# Side-chain swaps in a nanobody against a bacterial DUF4304 protein

The target was a bacterial DUF4304 domain-containing protein.

Target sequence: MATSDFIQELKSLGYEPQEPAQNKVCFLYVVDAGKNRGKKVWLGFENLQDFPLNCPHGPHFKPIDDGWVNPSLGTHSSSFGTNWRHWSRPFNEWNRTKKTVKEYLAHIKNLLLRL

Starting nanobody, numbered sequentially along the chain: QVQLQESGGGLVQAGGSLRLSCAASGNINSSHLMGWYRQAPGKERELVAGIYTRRYTSYADSVKGRFTISRDNAKNTVYLQMNSLKPEDTAVYYCAVAGPGSTFRRREVDYWGQGTQVTVSS

Predicted structure:
Amino acid sequence: MATSDFIQELKSLGYEPQEPAQNKVCFLYVVDAGKNRGKKVWLGFENLQDFPLNCPHGPHFKPIDDGWVNPSLGTHSSSFGTNWRHWSRPFNEWNRTKKTVKEYLAHIKNLLLRL
Amino acid sequence: QVQLQESGGGLVQAGGSLRLSCAASGNINSSHLMGWYRQAPGKERELVAGIYTRRYTSYADSVKGRFTISRDNAKNTVYLQMNSLKPEDTAVYYCAVAGPGSTFRRREVDYWGQGTQVTVSS
Repeated sequence: MATSDFIQELKSLGYEPQEPAQNKVCFLYVVDAGKNRGKKVWLGFENLQDFPLNCPHGPHFKPIDDGWVNPSLGTHSSSFGTNWRHWSRPFNEWNRTKKTVKEYLAHIKNLLLRL
Repeated sequence: QVQLQESGGGLVQAGGSLRLSCAASGNINSSHLMGWYRQAPGKERELVAGIYTRRYTSYADSVKGRFTISRDNAKNTVYLQMNSLKPEDTAVYYCAVAGPGSTFRRREVDYWGQGTQVTVSS
């Protein structure tokens, strides 16, 4: 199952994913670079039915720690709820990757680095 | 609905220890956040300790090194081991539960226990 594969790959990387609602996955992430380095954030993903053929449509995020620096552009309201934002950033190179969660998370790390 | 039952409060001498327990029942699972708040007379309710995941906990600065939060997911029970207690730890301690993906901001807490009194005499 595509969603269960995404979850299992997160677990193999040492994360603790949760399913807050049907077709939604989230996990706690500690930012390791950029303006938010050292801060905790919930990362959320939905619409994973065709993973890994297609990657997620950008992360949803909910900051935990104070002083979080939001992206200046490309965030929208989120289906995950109040205090969540959807960061709609395409991963145009997805089809040239091995299509793993690790590679998708590298995309997220690069986005966070450039803040 | 979630029901919370706290236990373990009481009177203790400064330097002593207590262990608080909070058993949760109802529509709750390991993805819910569990934690402890406290409220001293005339003060606002404040976070003492919380568990986001097995790997990530949060503690108030005033209790770091003295208090340890832990959780038994099979029993949906959260514990607060309180060591080296001080008179300023005197408060009503409240169990708190929040949904998956929440924080321990007070307004994000979904369920509160009735509270258990902890009194630390000098």

All structures and changes in binding described here were computed from modelled interfaces, and none was measured.

## Y to I at position 52

Swapping Y for I at position 52, in the nanobody's CDR2 loop, was predicted to destabilize the complex. Y52 had rested against the target's L28 and I64, and the variant could not be placed reliably. Isoleucine is hydrophobic but shorter, and may not have spanned both residues. The starting nanobody remained the working design.

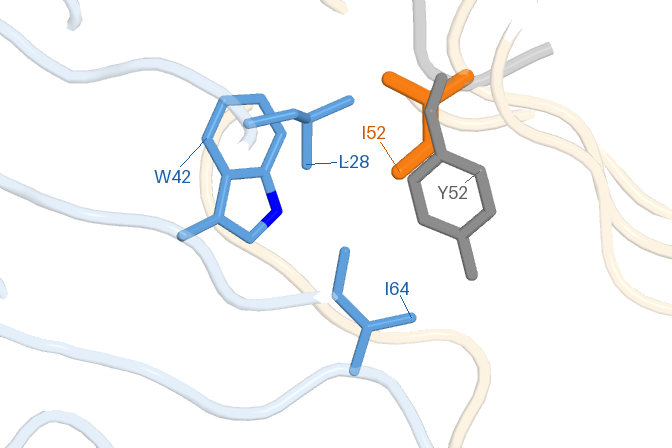
Y to I at position 52, with the old side chain in gray, the new one in orange and target residues L28, W42 and I64 in blue. Here and below, any dashes link polar atoms that lie close in one sampled model; the text goes by what most predictions agree on, which may be fewer bonds.

## S to N at position 31

With S changed to N at position 31 in CDR1, predicted binding was weaker. The small serine had lain against the target's Q18. Two amides can hydrogen bond, but the modelled complex was too uncertain to show whether asparagine and glutamine paired here. The swap was dropped.

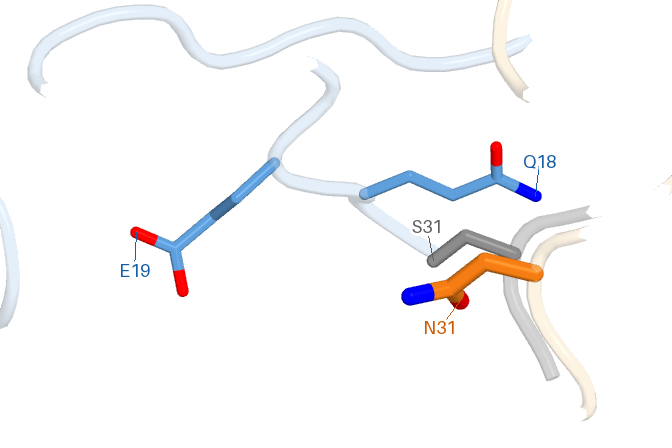
S to N at position 31, with target residues Q18 and E19.

## G to N at position 101 and S to T at position 102

Two CDR3 swaps, G to N at position 101 and S to T at position 102, came out behind in the prediction. The backbones of G101 and S102 had hydrogen bonded to the target's K62 and W42, respectively. New side chains can disturb such bonds by altering a loop's shape, but no dependable structure emerged, and neither swap could be blamed alone.

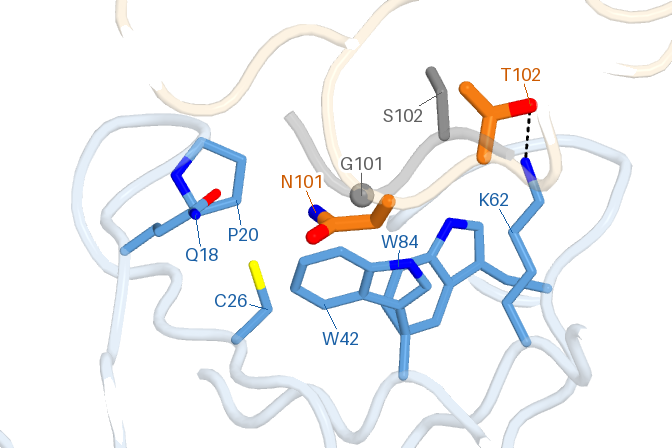
G to N at position 101 and S to T at position 102, with target residues including P20, W42 and K62.

## L to S at position 33 and R to H at position 54

Predicted affinity was lower when L to S at position 33 accompanied R to H at position 54. L33 in CDR1 had only grazed the target's W42, whereas R54 in CDR2 had formed a salt bridge with its E16. Histidine is shorter than arginine and mostly uncharged, so losing that bridge was one possible cause. The variant's contacts remained unresolved.

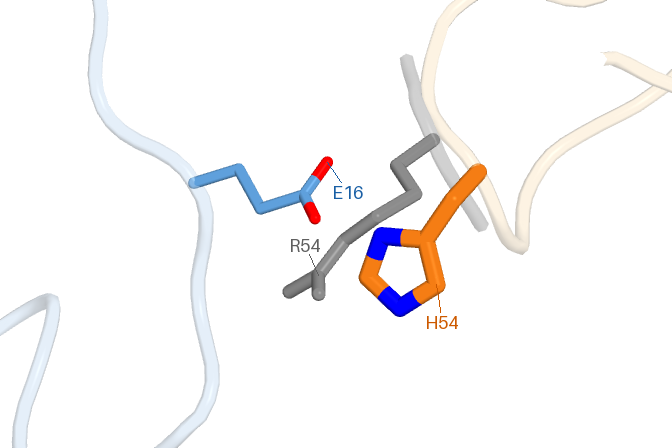
R to H at position 54, with target residue E16.

## H to N at position 32

The design carrying H to N at position 32 fell behind the working design in the prediction and had no well-defined binding mode. H32, in CDR1, had made no consistent contact with the target, so the contacts did not explain this result.

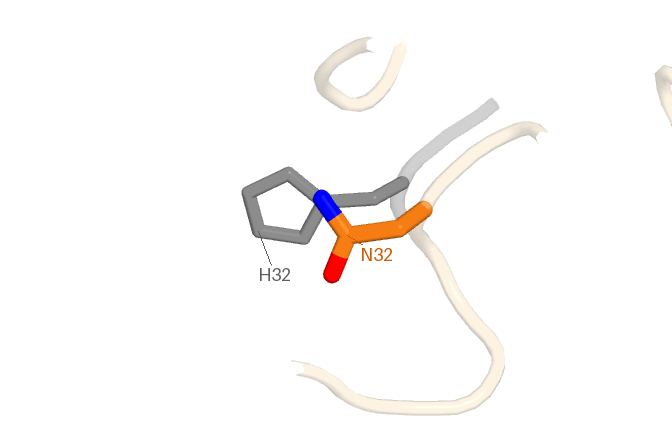
H to N at position 32, with no target residue near enough to be drawn.

## E to G at position 108

Changing E to G at position 108 weakened predicted binding. This CDR3 glutamate had formed a salt bridge with the target's K62, and without it the nanobody's placement became uncertain. Glycine removes the charge and also loosens the backbone, either of which could have mattered.

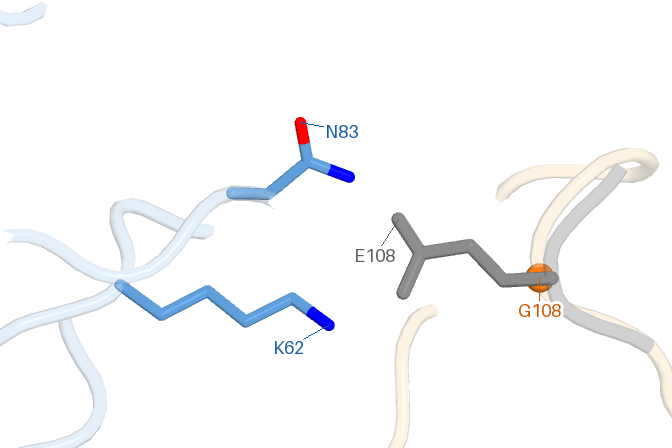
E to G at position 108, overlaid on the working design's pose, with target residues K62 and N83.

## T to Y at position 103

A swap of T to Y at position 103 was predicted to make the complex less stable. The compact CDR3 threonine had fitted against the target's K62 and I64. A large ring may have been hard to accommodate there, although the model offered no trustworthy arrangement in which to check.

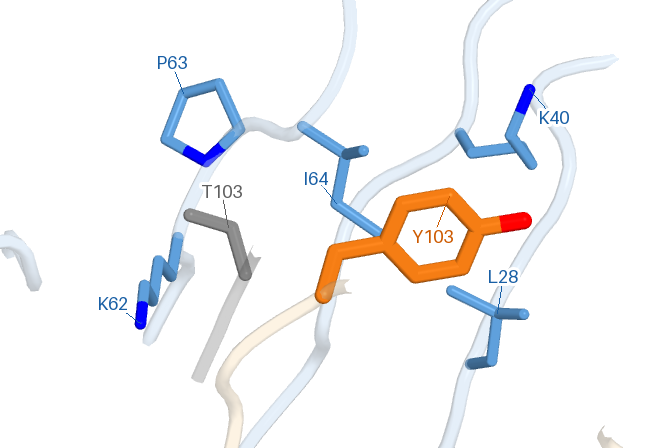
T to Y at position 103, with target residues L28, K40, K62, P63 and I64.

## S to P at position 31 and G to W at position 101

Together, S to P at position 31 and G to W at position 101 lowered predicted affinity. S31 had touched the target's Q18, and the G101 backbone had bonded to its K62. Neither replacement could be located with confidence. Proline may have constrained CDR1, or the broad, rigid tryptophan may have fitted poorly in CDR3, but the design did not separate these possibilities.

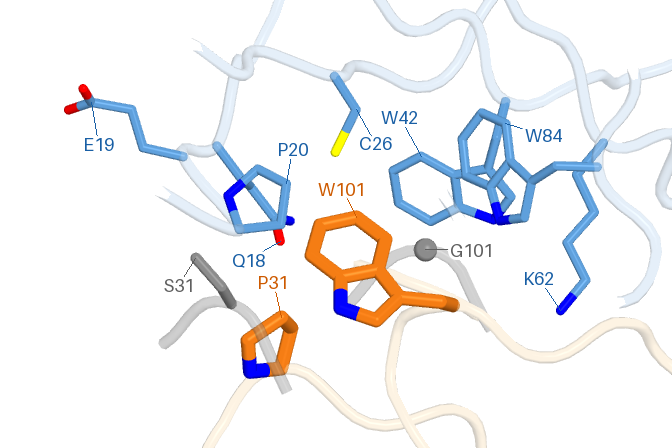
G to W at position 101 and S to P at position 31, with target residues including Q18, P20, W42 and K62.

## R to S at position 54 and S to D at position 102

The prediction put R to S at position 54, combined with S to D at position 102, behind the working design. Serine could not reproduce the salt bridge from R54 to the target's E16. Aspartate, meanwhile, added a charge where the nanobody's backbone had bonded to the target's W42, possibly an awkward place to keep it hydrated. The new interface was too uncertain to favor either explanation.

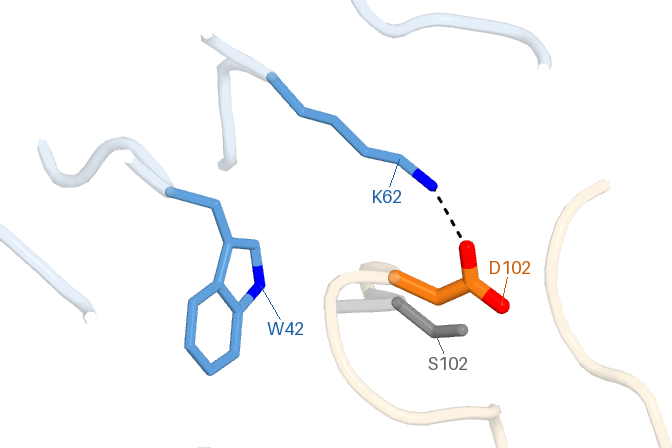
S to D at position 102, with target residues W42 and K62.

## R to N at position 54

Made alone, R to N at position 54 gave weaker predicted binding, and no reliable complex was modelled. Asparagine is polar but lacks the reach and positive charge with which arginine had met the target's E16. Because nothing else changed, this was more direct evidence that the arginine contributed.

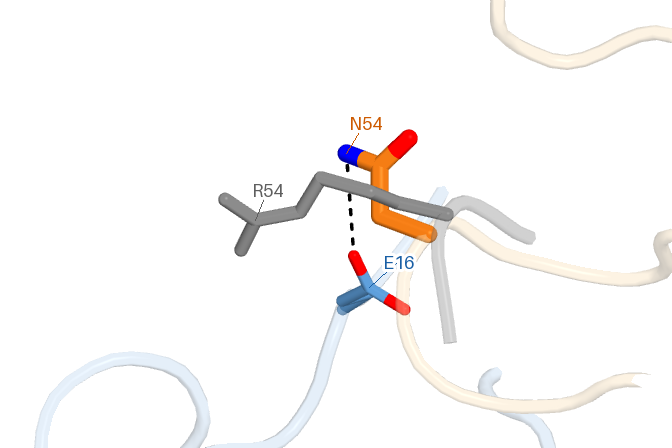
R to N at position 54, with target residue E16.

## L to Y at position 33 and R to K at position 105

Pairing L to Y at position 33 with R to K at position 105 was predicted to destabilize the complex. Both original residues had been peripheral, with L33 brushing the target's W42 and R105, in CDR3, its P63 and I64. The swaps added bulk at one site and preserved charge at the other. Such light contacts did not explain why the variant lacked a clear binding position.

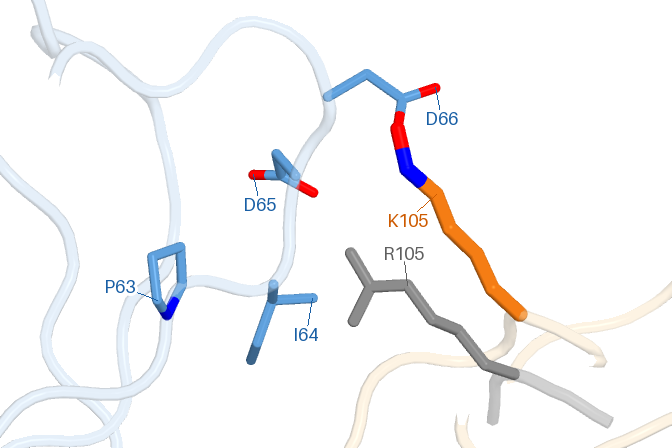
R to K at position 105, with target residues P63, I64, D65 and D66.

## R to P at position 54

Predicted affinity dropped with R to P at position 54, and the nanobody's orientation was left in doubt. Like histidine, serine and asparagine before it, proline offered no firm positive charge to the target's E16. It also lacks a backbone NH and restricts the chain, which may have distorted CDR2.

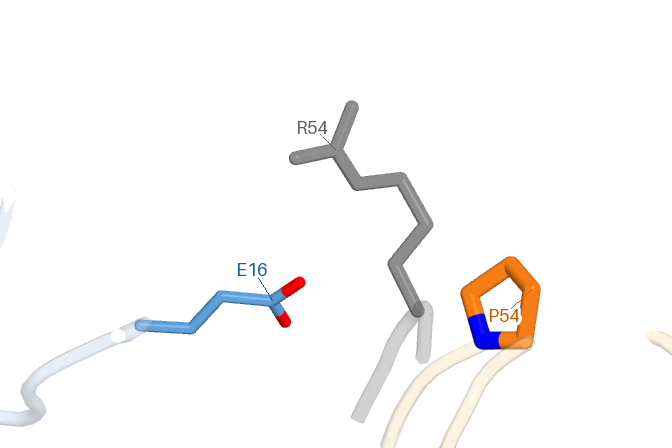
R to P at position 54, with target residue E16.

## E to V at position 108

The design with E to V at position 108 came out behind in the prediction, and its contacts could not be assigned. Valine restricts the backbone whereas glycine frees it, yet both had now fared worse than glutamate. Their shared inability to form a salt bridge with the target's K62 was the simplest explanation.

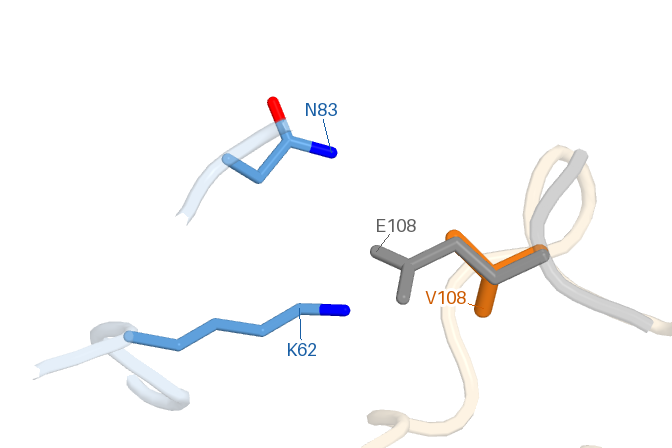
E to V at position 108, overlaid on the working design's pose, with target residues K62 and N83.

## Y to S at position 56 and S to F at position 102

Binding was predicted to be weaker after Y to S at position 56 and S to F at position 102. In CDR2, Y56 had covered the target's L28, V30 and K40, a surface too wide for serine. Phenylalanine added bulk beside the nanobody's backbone bond to the target's W42. With no convincing structure for the variant, either change could have been responsible.

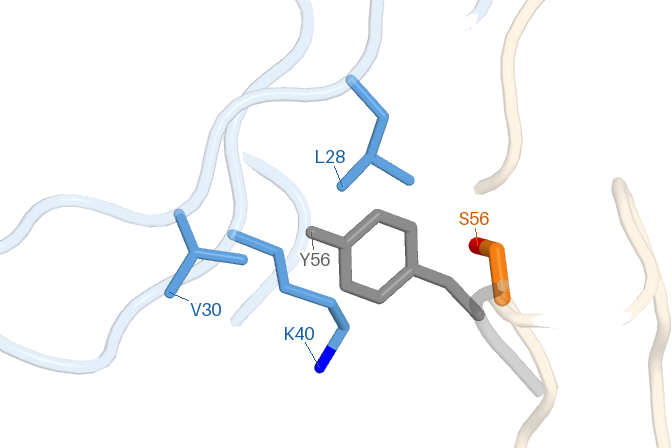
Y to S at position 56, overlaid on the working design's pose, with target residues L28, V30 and K40.

## T to Y at position 53 and R to L at position 105

The combination of T to Y at position 53 and R to L at position 105 had lower predicted affinity. T53 in CDR2 had hydrogen bonded to the target's E16 while leaning on its L28, and R105 had skimmed the target's P63 and I64. Tyrosine carries its hydroxyl much farther out, and leucine's side chain cannot hydrogen bond. Either might have hurt, but the new geometry was undetermined.

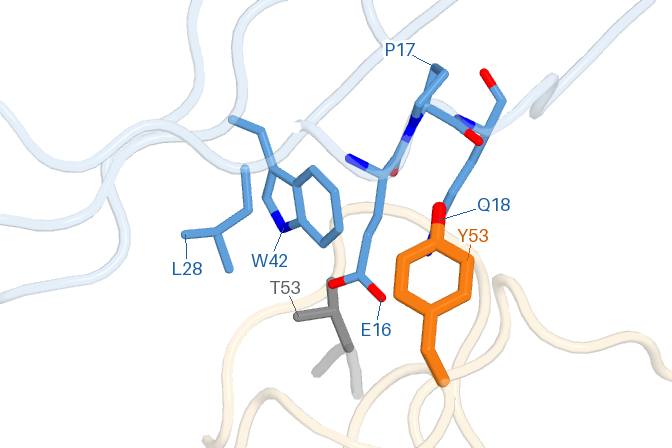
T to Y at position 53, overlaid on the working design's pose, with target residues including E16, L28 and W42.

## Y to F at position 52

Changing Y to F at position 52 was predicted to destabilize the complex. Phenylalanine kept the ring that had lain against the target's L28 and I64, yet the variant found no secure placement. Together with the isoleucine result, this suggested a role for the tyrosine hydroxyl, although the contacts showed no hydrogen bond for it.

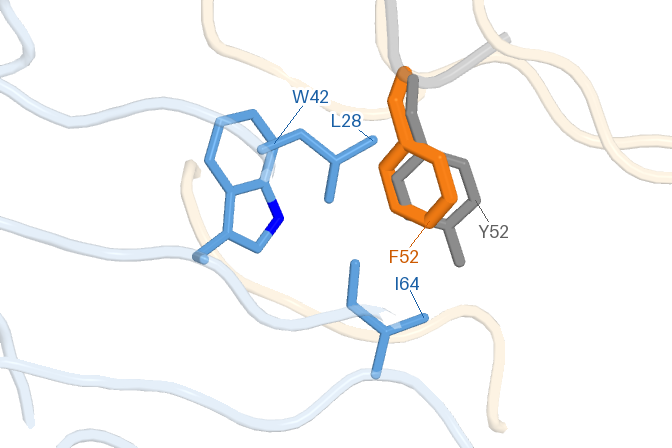
Y to F at position 52, with target residues L28, W42 and I64.

## Y to L at position 56

With Y to L at position 56, the design trailed in the prediction, and its interface was poorly defined. Hydrophobic character alone apparently did not replace a flat ring spread across the target's L28, V30 and K40. The working design was still the starting nanobody.

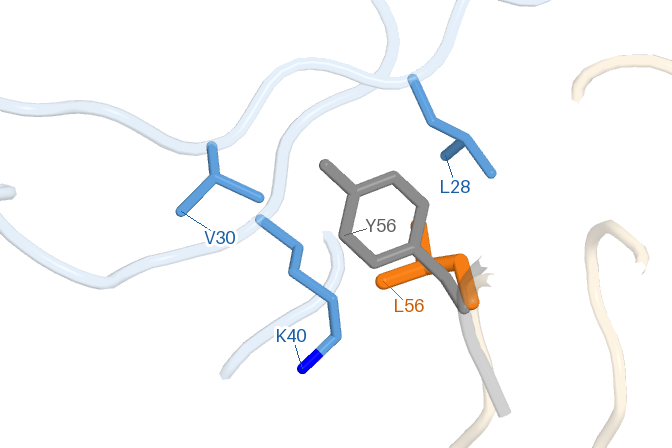
Y to L at position 56, with target residues L28, V30 and K40.

## G to I at position 101

Swapping G to I at position 101 made predicted binding far stronger. Glycine had contributed a backbone hydrogen bond to the target's K62. Isoleucine kept that bond and settled its side chain against the target's Q18, P20, C26, W42 and W84. It probably filled a largely nonpolar hollow that glycine had left vacant. Polar asparagine and bulky tryptophan may have suited this site less well, though each had been tested alongside another swap.

Contacts shifted elsewhere too. The nanobody's Y52 reached the target's K40, its R54 gained a backbone hydrogen bond to the target's E16, and its R105 bonded to the backbone of the target's I64. The contact between nanobody S31 and target Q18 disappeared. This variant became the working design.

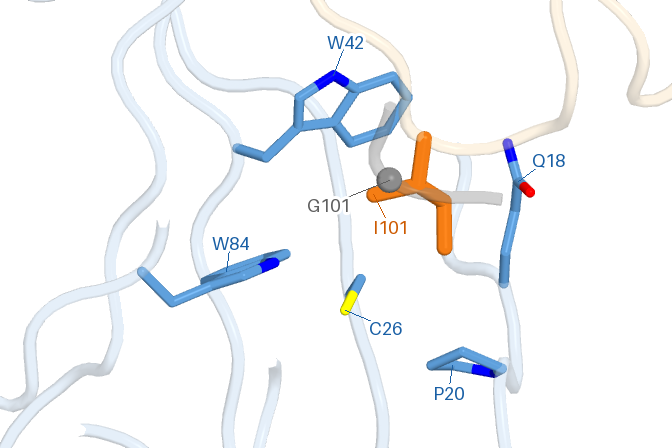
G to I at position 101, with target residues Q18, P20, C26, W42 and W84.

## I to M at position 101 and V to I at position 109

The design with I to M at position 101 and V to I at position 109 came out ahead of the new working design in the prediction. Methionine retained the backbone bond to the target's K62 and the packing against its P20, C26 and W84, but gave up Q18 and W42. The nanobody's T103 also lost contact with the target's K62.

Position 109, in CDR3, had no persistent target contact before or after. The flexible, unbranched methionine may have fitted with less strain, but the contacts did not account for the gain, and neither swap could be credited alone. Both were kept.

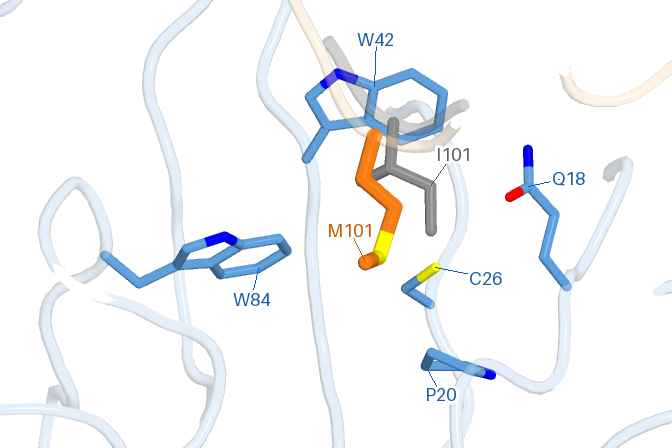
I to M at position 101, with target residues Q18, P20, C26, W42 and W84.

## The final design

The best design carried G to M at position 101 and V to I at position 109. It came out far ahead of the starting nanobody in the prediction, with moderate confidence in its modelled interface.

Final sequence: QVQLQESGGGLVQAGGSLRLSCAASGNINSSHLMGWYRQAPGKERELVAGIYTRRYTSYADSVKGRFTISRDNAKNTVYLQMNSLKPEDTAVYYCAVAGPMSTFRRREIDYWGQGTQVTVSS

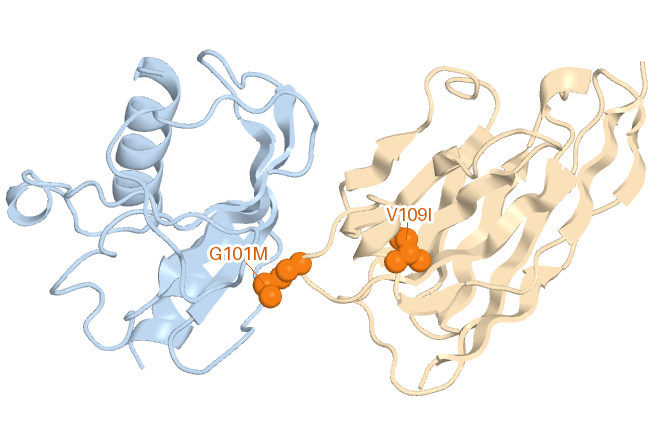
The whole final complex, with the target in pale blue, the nanobody in pale orange and its changed side chains, M101 and I109, as orange spheres.

## What the predictions favored

Above all, the predictions favored a medium-sized hydrophobic side chain, isoleucine or methionine, at nanobody position 101, facing the target's P20, C26 and W84. Backbone hydrogen bonds from positions 101 and 102 to the target's K62 and W42 persisted beside it. The neighboring nanobody residues stayed small, with serine at 102 and threonine at 103, the latter against the target's I64.

In CDR2, they favored tyrosines at positions 52 and 56 over the target's L28, V30, K40 and I64. The nanobody's T53, R54 and R55 supplied hydrogen bonds to the target loop bearing G14 and E16. Arginine was preferred at 54, although its final contact was through the backbone, so the original salt bridge may not have been its only value.

In CDR3, complementary charges completed the final interface. Nanobody E108 paired with target K62, while nanobody R105 paired with target D66 and bonded to the backbone of the target's P63 and I64.

The single swaps, all made on the starting nanobody, argued against removing the charge at 54 or 108, replacing either tyrosine with a purely hydrophobic residue, placing a large ring at 103, or introducing asparagine at 31 or 32. The predictions favored preserving these residues while adding nonpolar packing at position 101.